# Minibinder design against a Cohnella polysaccharide deacetylase

The target is a polysaccharide deacetylase from Cohnella, or possibly one domain of it: MELERSPFVRQVRSPRKEIALTFDDGPDPVYTREVLSLLRQASGRATFFMIGQQMESYPDVVAEVAAEGHEIGNHTYSHPYLTRIGAAECREEIRKTQRLIRKLTGKGARLLRPPYLDVGEEVVRIAQEEGCTLAGAMNLEARDWEQPGASHIYERSLECAVPGSILLFHDGYGDRRQTVAAVAMLIEKLTGSGYKLVTASELIASATIEEGKMA

The starting binder has 69 residues: HPLTEAEQEEIFLRLIRQDLEDDYGPAEPGDRLFIDARRENGTWIAEVMYRFRDGDRFRTVYLSYRMTF

A model of the two together, with the target as the first chain:
């Protein structure tokens, strides 16, 4: 029996039916825009953890995401396993992407999601230096990057969808048709159940600060 | 005899508090600790938000913990 600790925020205690949908690996000129359309129809906001290289390739899509009030998070510059590179390289992967986010949107990201959720003490320290909270997710069993079918992605994500949850999807790097289909179904279900779609930073800021007790 | 769920929860929360104290020192006035613990499929899971004084400012960390008894 061993106590496991993670520096990731995956869920917060929310006093309201609020949930954060998050998307890794964009911007992508097709899939990111399809996700934007779904969010617009639902009057929702989300968080996009963008890769710096993709941001350089599609700065117009970055601007579209920001203009519609969504959050842009840091997903490193080149998507490496951060614990498998040296500390200086790790710092530059994160800081270069922060500079790009500031250039394109006017402010640095408040959230970092390490590629592969690969994290160690040095990554945590660098995130803190950059003013970033490390974002995890509740729906890791959805595994949308493995293309298990839109219904599987939807069902495994809905099982984790409670007030205060952060959910992970991918809007870039490969065929994301299944993800977009699953997200469309999920948005309809959540909004129909009274959920508000907020950015991950808004969700975290709404969290109860007082010590909770579980009976 | 096996631990009850209530006993498991108390041990889990105590270990979390000890781990936080080990890394960030004893709690001080003005610190805020929020722990939302639950049991899912035989595993205890907690989401933690800990706000504490670090020099002249407060610092907030977010952590999660898991444990199976």
């Amino acid at each position: 029996m061993e106590l496991e600790r993670s520096p990731f925020v995956r869920q917060v205690r929310s006093p309201r039916k609020e949930i954060a949908l998050t998307f890794d690996d964009g911007p992508d000129p097709v899939y990111t825009r399809e996700v934007l359309s779904l969010l617009r129809q639902a009057s929702g906001r989300a968080t996009f953890f963008m890769i710096g290289q993709q941001m350089e390739s599609y700065p117009d899509v970055v601007a579209e995401v920001a203009a519609e009030g969504h959050e842009i998070g840091n997903h490193t510059y080149s998507h490496p396993y951060l614990t498998r590179i040296g500390a200086a390289e790790c710092r530059e992967e994160i800081r270069k992407t922060q500079r790009l986010i500031r250039k394109l949107t006017g402010k640095g990201a408040r959230l970092l999601r390490p590629p592969y959720l690969d994290v160690g003490e040095e990554v945590v320290r660098i995130a803190q230096e950059e003013g970033c909270t490390l974002a995890g997710a509740m729906n890791l069993e959805a595994r949308d990057w493995e293309q298990p079918g839109a219904s599987h992605i939807y069902e495994r994500s809905l099982e984790c969808a409670v007030p205060g949850s952060i959910l992970l999807f991918h809007d870039g790097y490969g065929d994301r048709r299944q993800t977009v289909a699953a997200v469309a179904m999920l948005i309809e279900k959540l909004t129909g159940s009274g959920y508000k779609l907020v950015t991950a930073s808004e969700l975290i800021a709404s969290a109860t600060i007082e010590e909770g007790k579980m009976a | 005899h096996p631990l009850t769920e209530a006993e498991q929860e108390e041990i889990f929360l105590r270990l979390i508090r000890q781990d936080l104290e080990d890394d960030y020192g004893p709690a001080e006035p003005g610190d805020r600790l929020f722990i939302d613990a639950r049991r899912e499929n035989g595993t205890w899971i907690a989401e933690v938000m800990y706000r504490f004084r670090d020099g002249d400012r407060f610092r907030t960390v977010y952590l999660s913990y898991r444990m199976t008894f």

## The site

The site includes both ends of the target chain: Met1 to Arg13, with a short strand from Glu4 to Ser6, and much of the tail from Ala207 to Ala215. A target helix adds Glu121, Arg125 and Gln128, and loops add Thr133, Met138, Val162 and Pro163.

All structures and effects here are model predictions, untested by experiment. Mutations are made in the binder, which has a helix and three strands, and each design is compared with the working design, the best so far. At first that is the starting binder, which the model cannot place confidently on the target.

## The strands and nearby positions

The first design changes aspartate 23 to glutamate in the helix, phenylalanine 34 to leucine in a loop and tyrosine 62 to histidine in the third strand. Against the target, it is predicted to perform worse than the working design. It lengthens an acid and trims two aromatic side chains, but neither binder has a reliable placement, so contacts cannot explain the drop.

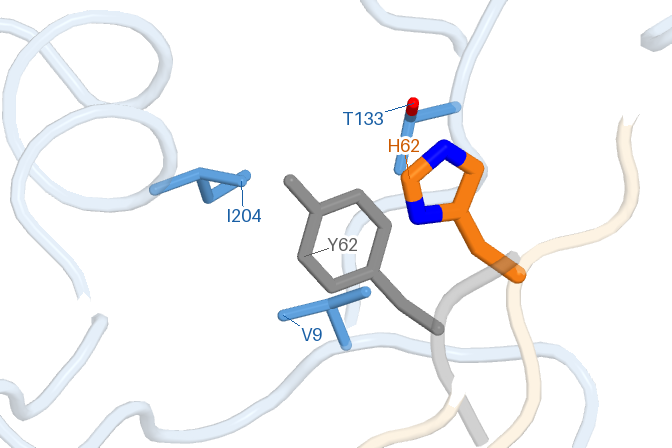
Tyrosine 62 to histidine with target Val9, Thr133 and Ile204; in all close-ups the old side chain is gray, the new one orange and the target's residues blue. In every panel, a dashed line is a polar contact in that particular model; a bond that most other predictions lack is treated as absent in the text.

Phenylalanine 34 to tryptophan comes with two third-strand mutations, tyrosine 62 to leucine and tyrosine 65 to isoleucine. In silico, the set should lower affinity. The loop gains bulk and the strand loses rings, with no dependable binding mode emerging.

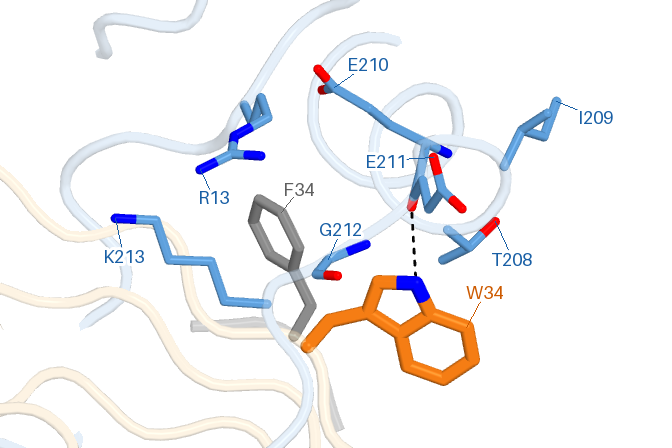
Phenylalanine 34 to tryptophan with target Arg13 and Thr208 to Lys213.

Another design pairs glutamate 9 to methionine, in the helix, with tyrosine 62 to alanine. If tested, it is expected to come out behind the working design. It sheds a charge and a ring, and its position on the target stays uncertain.

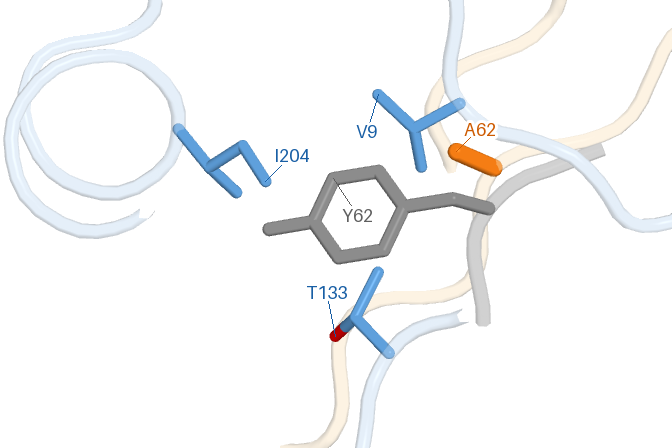
Tyrosine 62 to alanine with target Val9, Thr133 and Ile204.

Glutamate 47 to glutamine, in the second strand, is combined with serine 64 to tyrosine, in the third. This variant is a stronger predicted binder and becomes the working design. A confident pose appears, in which binder Gln47 rests against target Val9 and hydrogen bonds to the backbone of target Arg10. Binder Tyr64 lies against that arginine and pairs its backbone with target Ser6, as neighboring β-strands do.

Unlike a carboxylate, an amide can donate a hydrogen bond, and a ring offers more packing surface than serine. Either could help, but the two mutations arrive together and neither can take the credit.

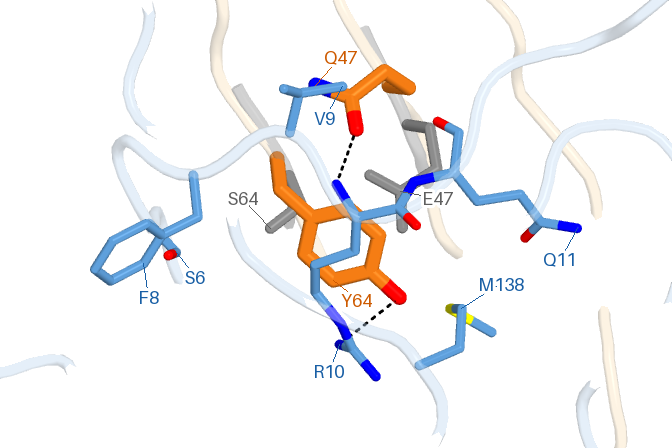
Serine 64 to tyrosine and glutamate 47 to glutamine with target Ser6, Phe8 to Gln11 and Met138.

## The helix and the third strand

Leucine 15 to glutamine, in the helix, accompanies tyrosine 65 to histidine. Under these mutations, the predicted interface becomes much weaker. In the working design, binder Leu15 only grazes target Leu3, while binder Tyr65 lies across target Leu3 and Arg5. The variant has no reliable pose, perhaps because its replacements cover that leucine less well.

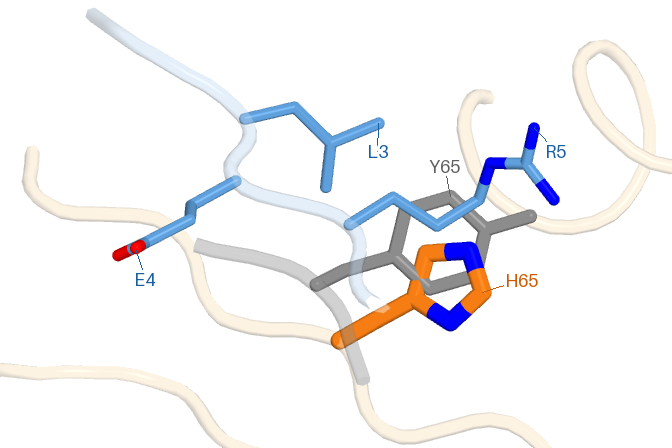
Tyrosine 65 to histidine with target Leu3, Glu4 and Arg5.

With arginine 14 to tyrosine in the helix and tyrosine 62 to isoleucine, the binder is predicted to perform far worse than the working design. Binder Arg14 has no lasting target contact, whereas binder Tyr62 sits against target Thr133 and Ile204. Isoleucine is hydrophobic but differently shaped, which may disturb this arrangement; the model can no longer settle on a placement.

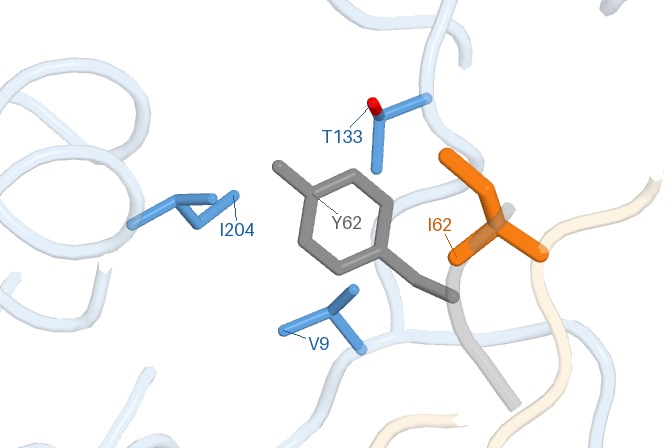
Tyrosine 62 to isoleucine with target Val9, Thr133 and Ile204.

Two helix mutations, glutamate 10 to methionine and isoleucine 16 to tryptophan, should sharply lower affinity in silico. Binder Glu10 makes no consistent contact and binder Ile16 just brushes target Leu3, so the contacts say little about why the pose is lost. A bulky tryptophan might crowd the binder's own fold.

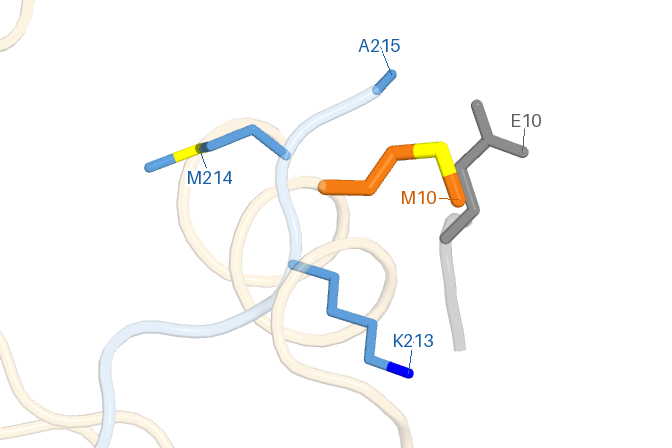
Glutamate 10 to methionine, with the variant laid onto the earlier design's pose, near target Lys213, Met214 and Ala215.

A design with phenylalanine 12 to methionine, in the helix, and tyrosine 62 to glutamine is expected to test far behind the working design. Binder Phe12 covers target Leu3, and binder Tyr62 meets target Thr133 and Ile204. Flexible chains replace both rings, which may loosen the two patches at once, and the placement becomes uncertain.

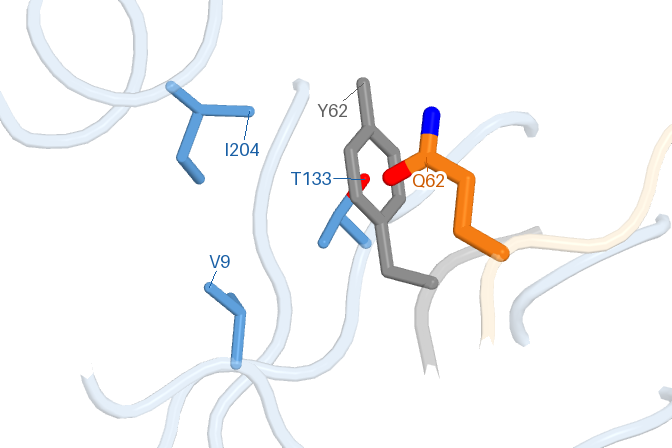
Tyrosine 62 to glutamine with target Val9, Thr133 and Ile204.

The variant carrying aspartate 19 to tryptophan, in the helix, and tyrosine 62 to serine is a much weaker predicted binder. Binder Asp19 forms a salt bridge with target Arg5, which tryptophan cannot do, and serine has little surface to offer target Thr133 and Ile204. Either loss could explain why no dependable pose remains.

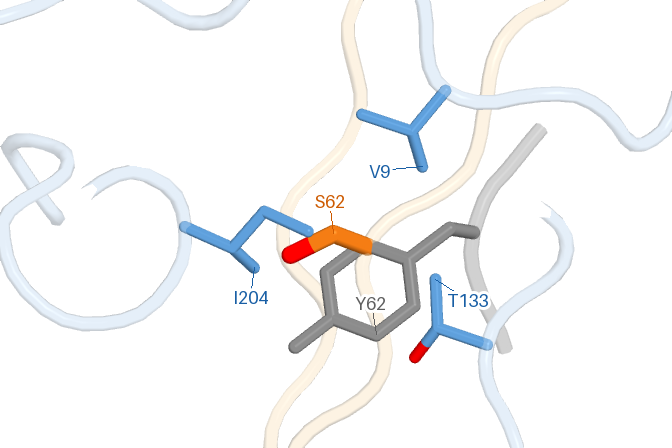
Tyrosine 62 to serine with target Val9, Thr133 and Ile204.

Under leucine 15 to phenylalanine and, in the third strand, arginine 59 to threonine, the modelled interface becomes weaker. Binder Leu15 is at the fringe of target Leu3, and binder Arg59 hydrogen bonds to target Gln128. Threonine may be too short to reach that partner, though the variant cannot be placed well enough to tell.

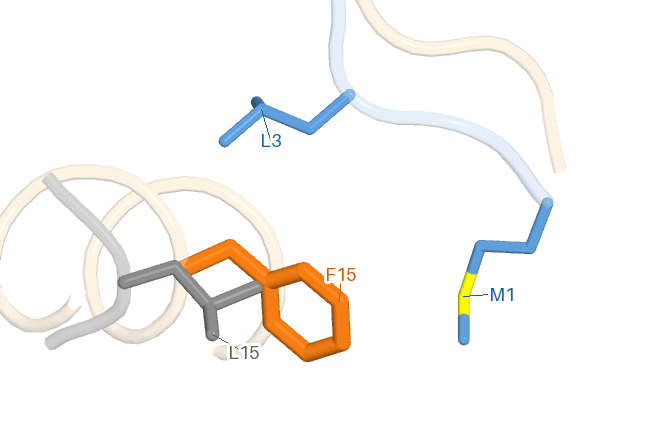
Leucine 15 to phenylalanine with target Met1 and Leu3.

Changing glutamate 9 to tyrosine and glutamate 10 to glycine gives a binder predicted to perform worse than the working design. Of the two acids, only binder Glu9 reaches the target, lightly, at Lys213. Removing negative charge near that lysine, or putting a flexible glycine in the helix, may be why the pose becomes unreliable.

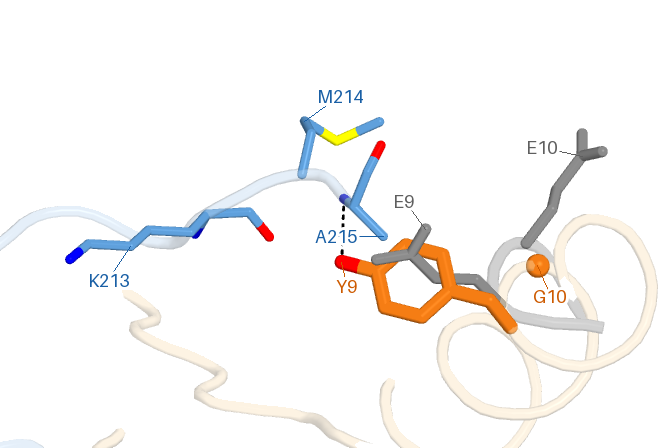
Glutamate 9 to tyrosine and glutamate 10 to glycine with target Lys213, Met214 and Ala215.

## The loops and the helix

In silico, the loop mutation aspartate 31 to phenylalanine should raise affinity, and it joins the working design. Binder Asp31 has no regular partner, but Phe31 settles against target Ile209. As this is the only mutation, the gain belongs to it, plausibly because a nonpolar ring suits isoleucine better than a charge does. Elsewhere, binder Phe34 takes over from binder Asp36 against target Arg13, and binder Arg66 stops leaning on target Glu4.

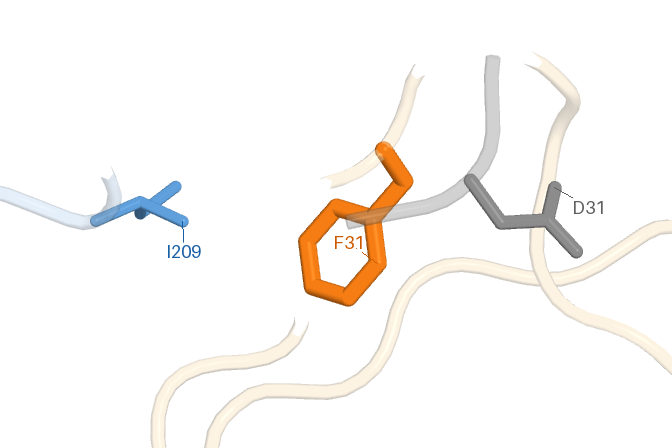
Aspartate 31 to phenylalanine, with the old binder laid onto the new pose, beside target Ile209.

If leucine 13 to methionine, in the helix, and phenylalanine 69 to leucine, at the binder's C-terminus, are tested together, they are expected to fall behind the working design. Binder position 13 gives up a faint contact with target Ala215, while Leu69 sits closer against target Met1 than the phenylalanine does.

Binder Ile11 also reaches target Met1, binder Leu15 closes on target Leu3 as binder Met67 leaves it, and binder Thr68 pairs its backbone with target Glu2. These mostly added contacts do not explain the decline.

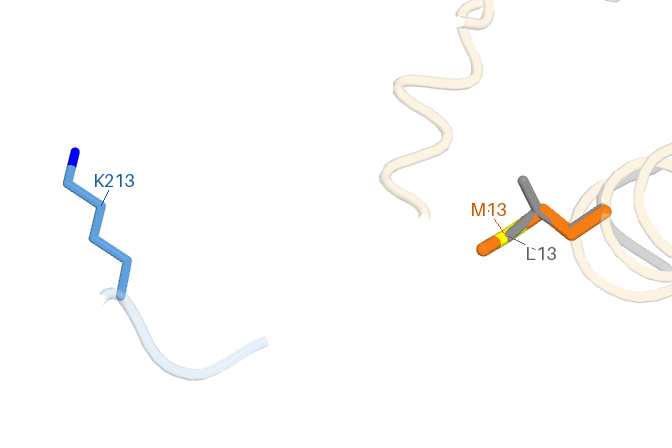
Leucine 13 to methionine with target Lys213.

A variant with leucine 15 to alanine, phenylalanine 34 to serine and tyrosine 64 to serine is a weaker binder in the model. Binder Ala15 nestles closer to target Leu3 than the leucine does, and binder position 34 trades target Arg13 and Gly212 for target Ile209. Binder Ser64 keeps the backbone pairing with target Ser6 and hydrogen bonds to the backbone of target Phe8, but loses the tyrosine's packing on target Ser6 and Arg10 and its hydrogen bond to the latter.

Binder Gln47 also lets go of the target Arg10 backbone and touches target Gln11, and binder Asp36 returns to target Arg13. Strand pairing thus survives without Tyr64, and the cost may lie in lost aromatic surface.

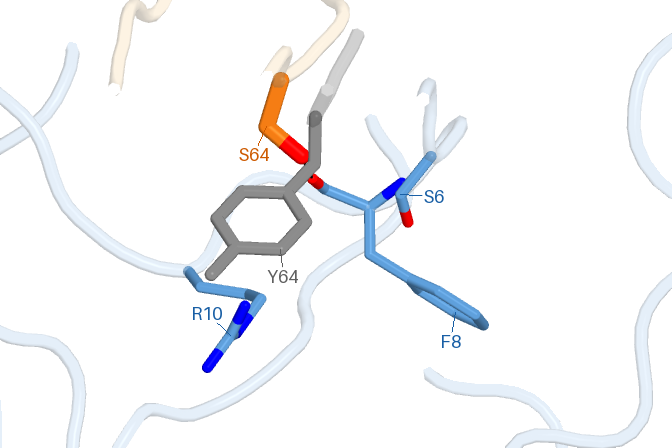
Tyrosine 64 to serine with target Ser6, Phe8 and Arg10.

## The face of the sheet

Under glutamine 47 to leucine and arginine 59 to asparagine, the computed interface becomes far weaker. Binder Gln47 touches target Val9 and hydrogen bonds to the backbone of target Phe8 and Arg10, while binder Arg59 lies along target Gln128. A leucine side chain cannot form those bonds and asparagine has less reach, so either may underlie the loss of a defined pose.

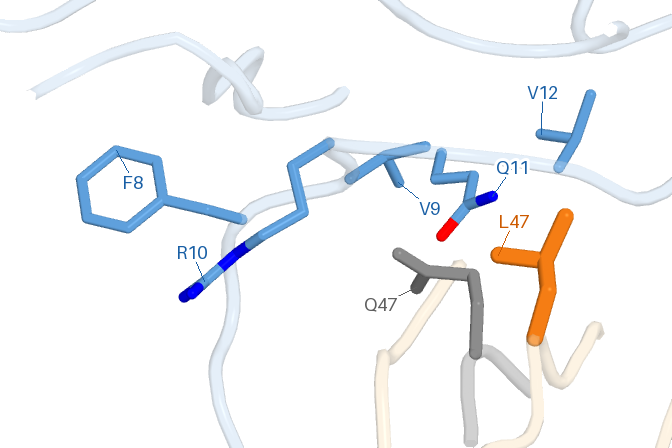
Glutamine 47 to leucine with target Phe8 to Val12.

With leucine 13 to phenylalanine, leucine 15 to isoleucine and tyrosine 65 to isoleucine, the design is predicted to perform much worse. The binder's leucines only skim target Ala215 and Leu3, respectively, but its Tyr65 spans target Leu3 and Arg5. As in the design with histidine at 65, confident placement is lost, which hints that tyrosine matters here, although neither design isolates it.

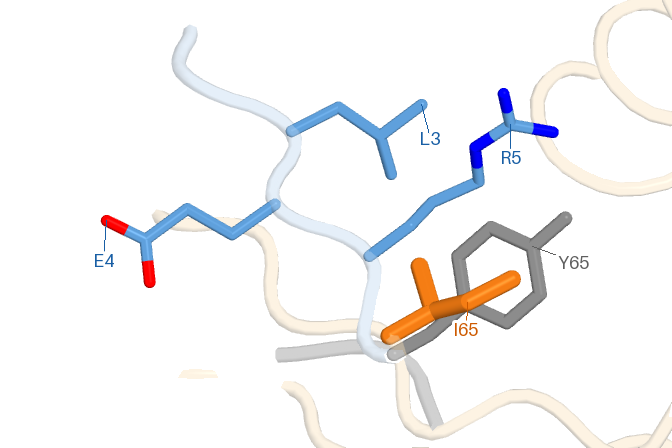
Tyrosine 65 to isoleucine with target Leu3, Glu4 and Arg5.

In silico, methionine 49 to arginine, in the second strand, should greatly lower affinity. Binder Met49 rests on target Ile209, and with arginine the model finds no trustworthy pose. A charge probably fits poorly against that nonpolar side chain in the working design's arrangement.

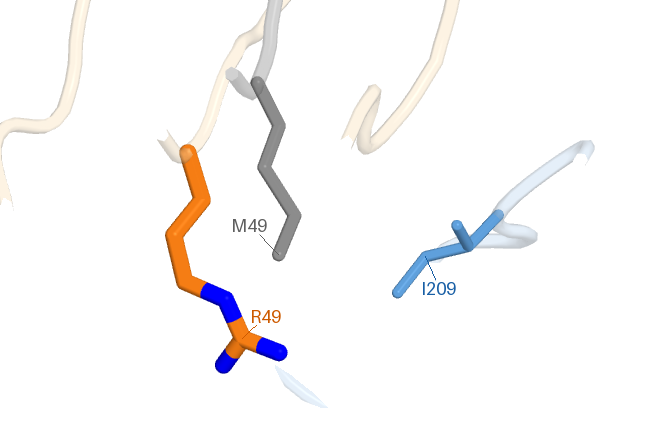
Methionine 49 to arginine with target Ile209.

Methionine 49 to arginine also appears alongside arginine 38 to phenylalanine, in the first strand, and tyrosine 62 to histidine. If tested, this design is expected to come out far ahead, and it becomes the working design.

The pose shifts. Binder position 38 exchanges a hydrogen bond to target Gln11 for packing against target Val12 and Arg13. Binder Arg49 only skirts target Ile209 and Glu210, and binder position 62 leaves target Val9, Thr133 and Ile204 for a glancing contact with target Pro7. Binder Asp23 now meets target Arg5, binder Ile45 meets target Gln11, and the backbone of binder Ala37 hydrogen bonds to target Arg13. Binder Phe34 releases that arginine, and binder Gln47 parts from target Phe8 and Val9.

Phe38 is a plausible driver, since a ring suits valine and removes a positive charge beside target Arg13, but no design isolates it. The shift may make Arg49 and His62, both seen in poorer designs, tolerable by leaving them at the rim.

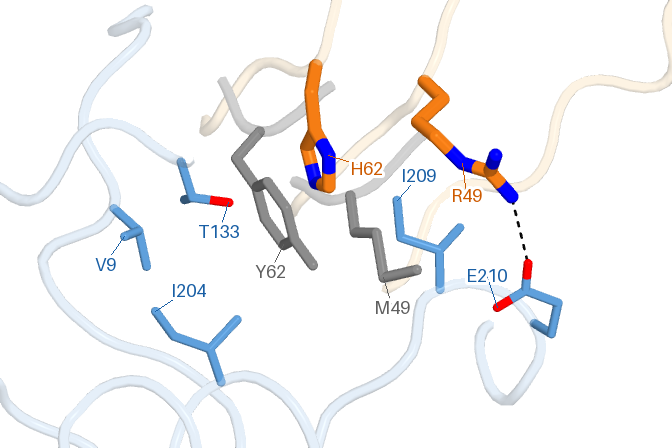
Tyrosine 62 to histidine and methionine 49 to arginine with target Val9, Thr133, Ile204, Ile209 and Glu210.

## The whole interface

That design is the best overall, with a confident interface and far better predicted binding than the start. It carries Phe31, Phe38, Gln47, Arg49, His62 and Tyr64: HPLTEAEQEEIFLRLIRQDLEDDYGPAEPGFRLFIDAFRENGTWIAQVRYRFRDGDRFRTVHLYYRMTF

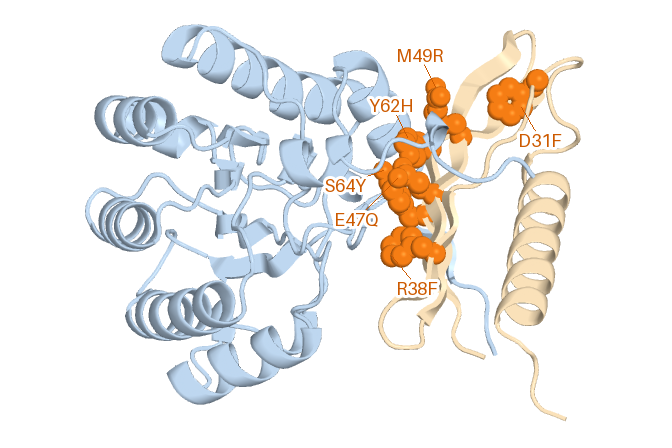
The whole final complex, with the target pale blue, the binder pale orange and the side chains that differ from the start as orange spheres.

## What the target wants

The predictions favor a binder that pairs its backbone with both ends of the target. Binder Tyr64 and Arg66 pair with target Ser6 and Glu4, and binder Leu33 and Ile35 with target Ala215 and Lys213.

Around these bonds, they favor large nonpolar or aromatic side chains. Binder Phe12, Tyr65 and Met67 surround target Leu3, binder Tyr64 covers target Pro7 to Val9, binder Phe38 lies on target Val12 and Arg13, and binder Phe34 meets target Ile209 and Met214. Binder Phe31 helps when introduced but is not among the final contacts.

The target's charges call for opposite ones. Binder Asp19 and Asp23 form salt bridges with target Arg5, binder Glu9 with target Lys213, binder Asp36 with target Arg13, binder Asp54 with target Arg125, and binder Arg59 with target Glu121. An amide seems to suit binder position 47, where it ends up hydrogen bonded to the backbone of target Ala207.

The predictions argue against shrinking the rings at binder positions 12, 34, 64 and 65, removing the acid at 19 or shortening Arg59, though each was tried only alongside other mutations. They also disfavor arginine at binder position 49 as a lone change. What positions 49 and 62 accept appears to depend on the pose, so mutations there are best judged with their neighbors.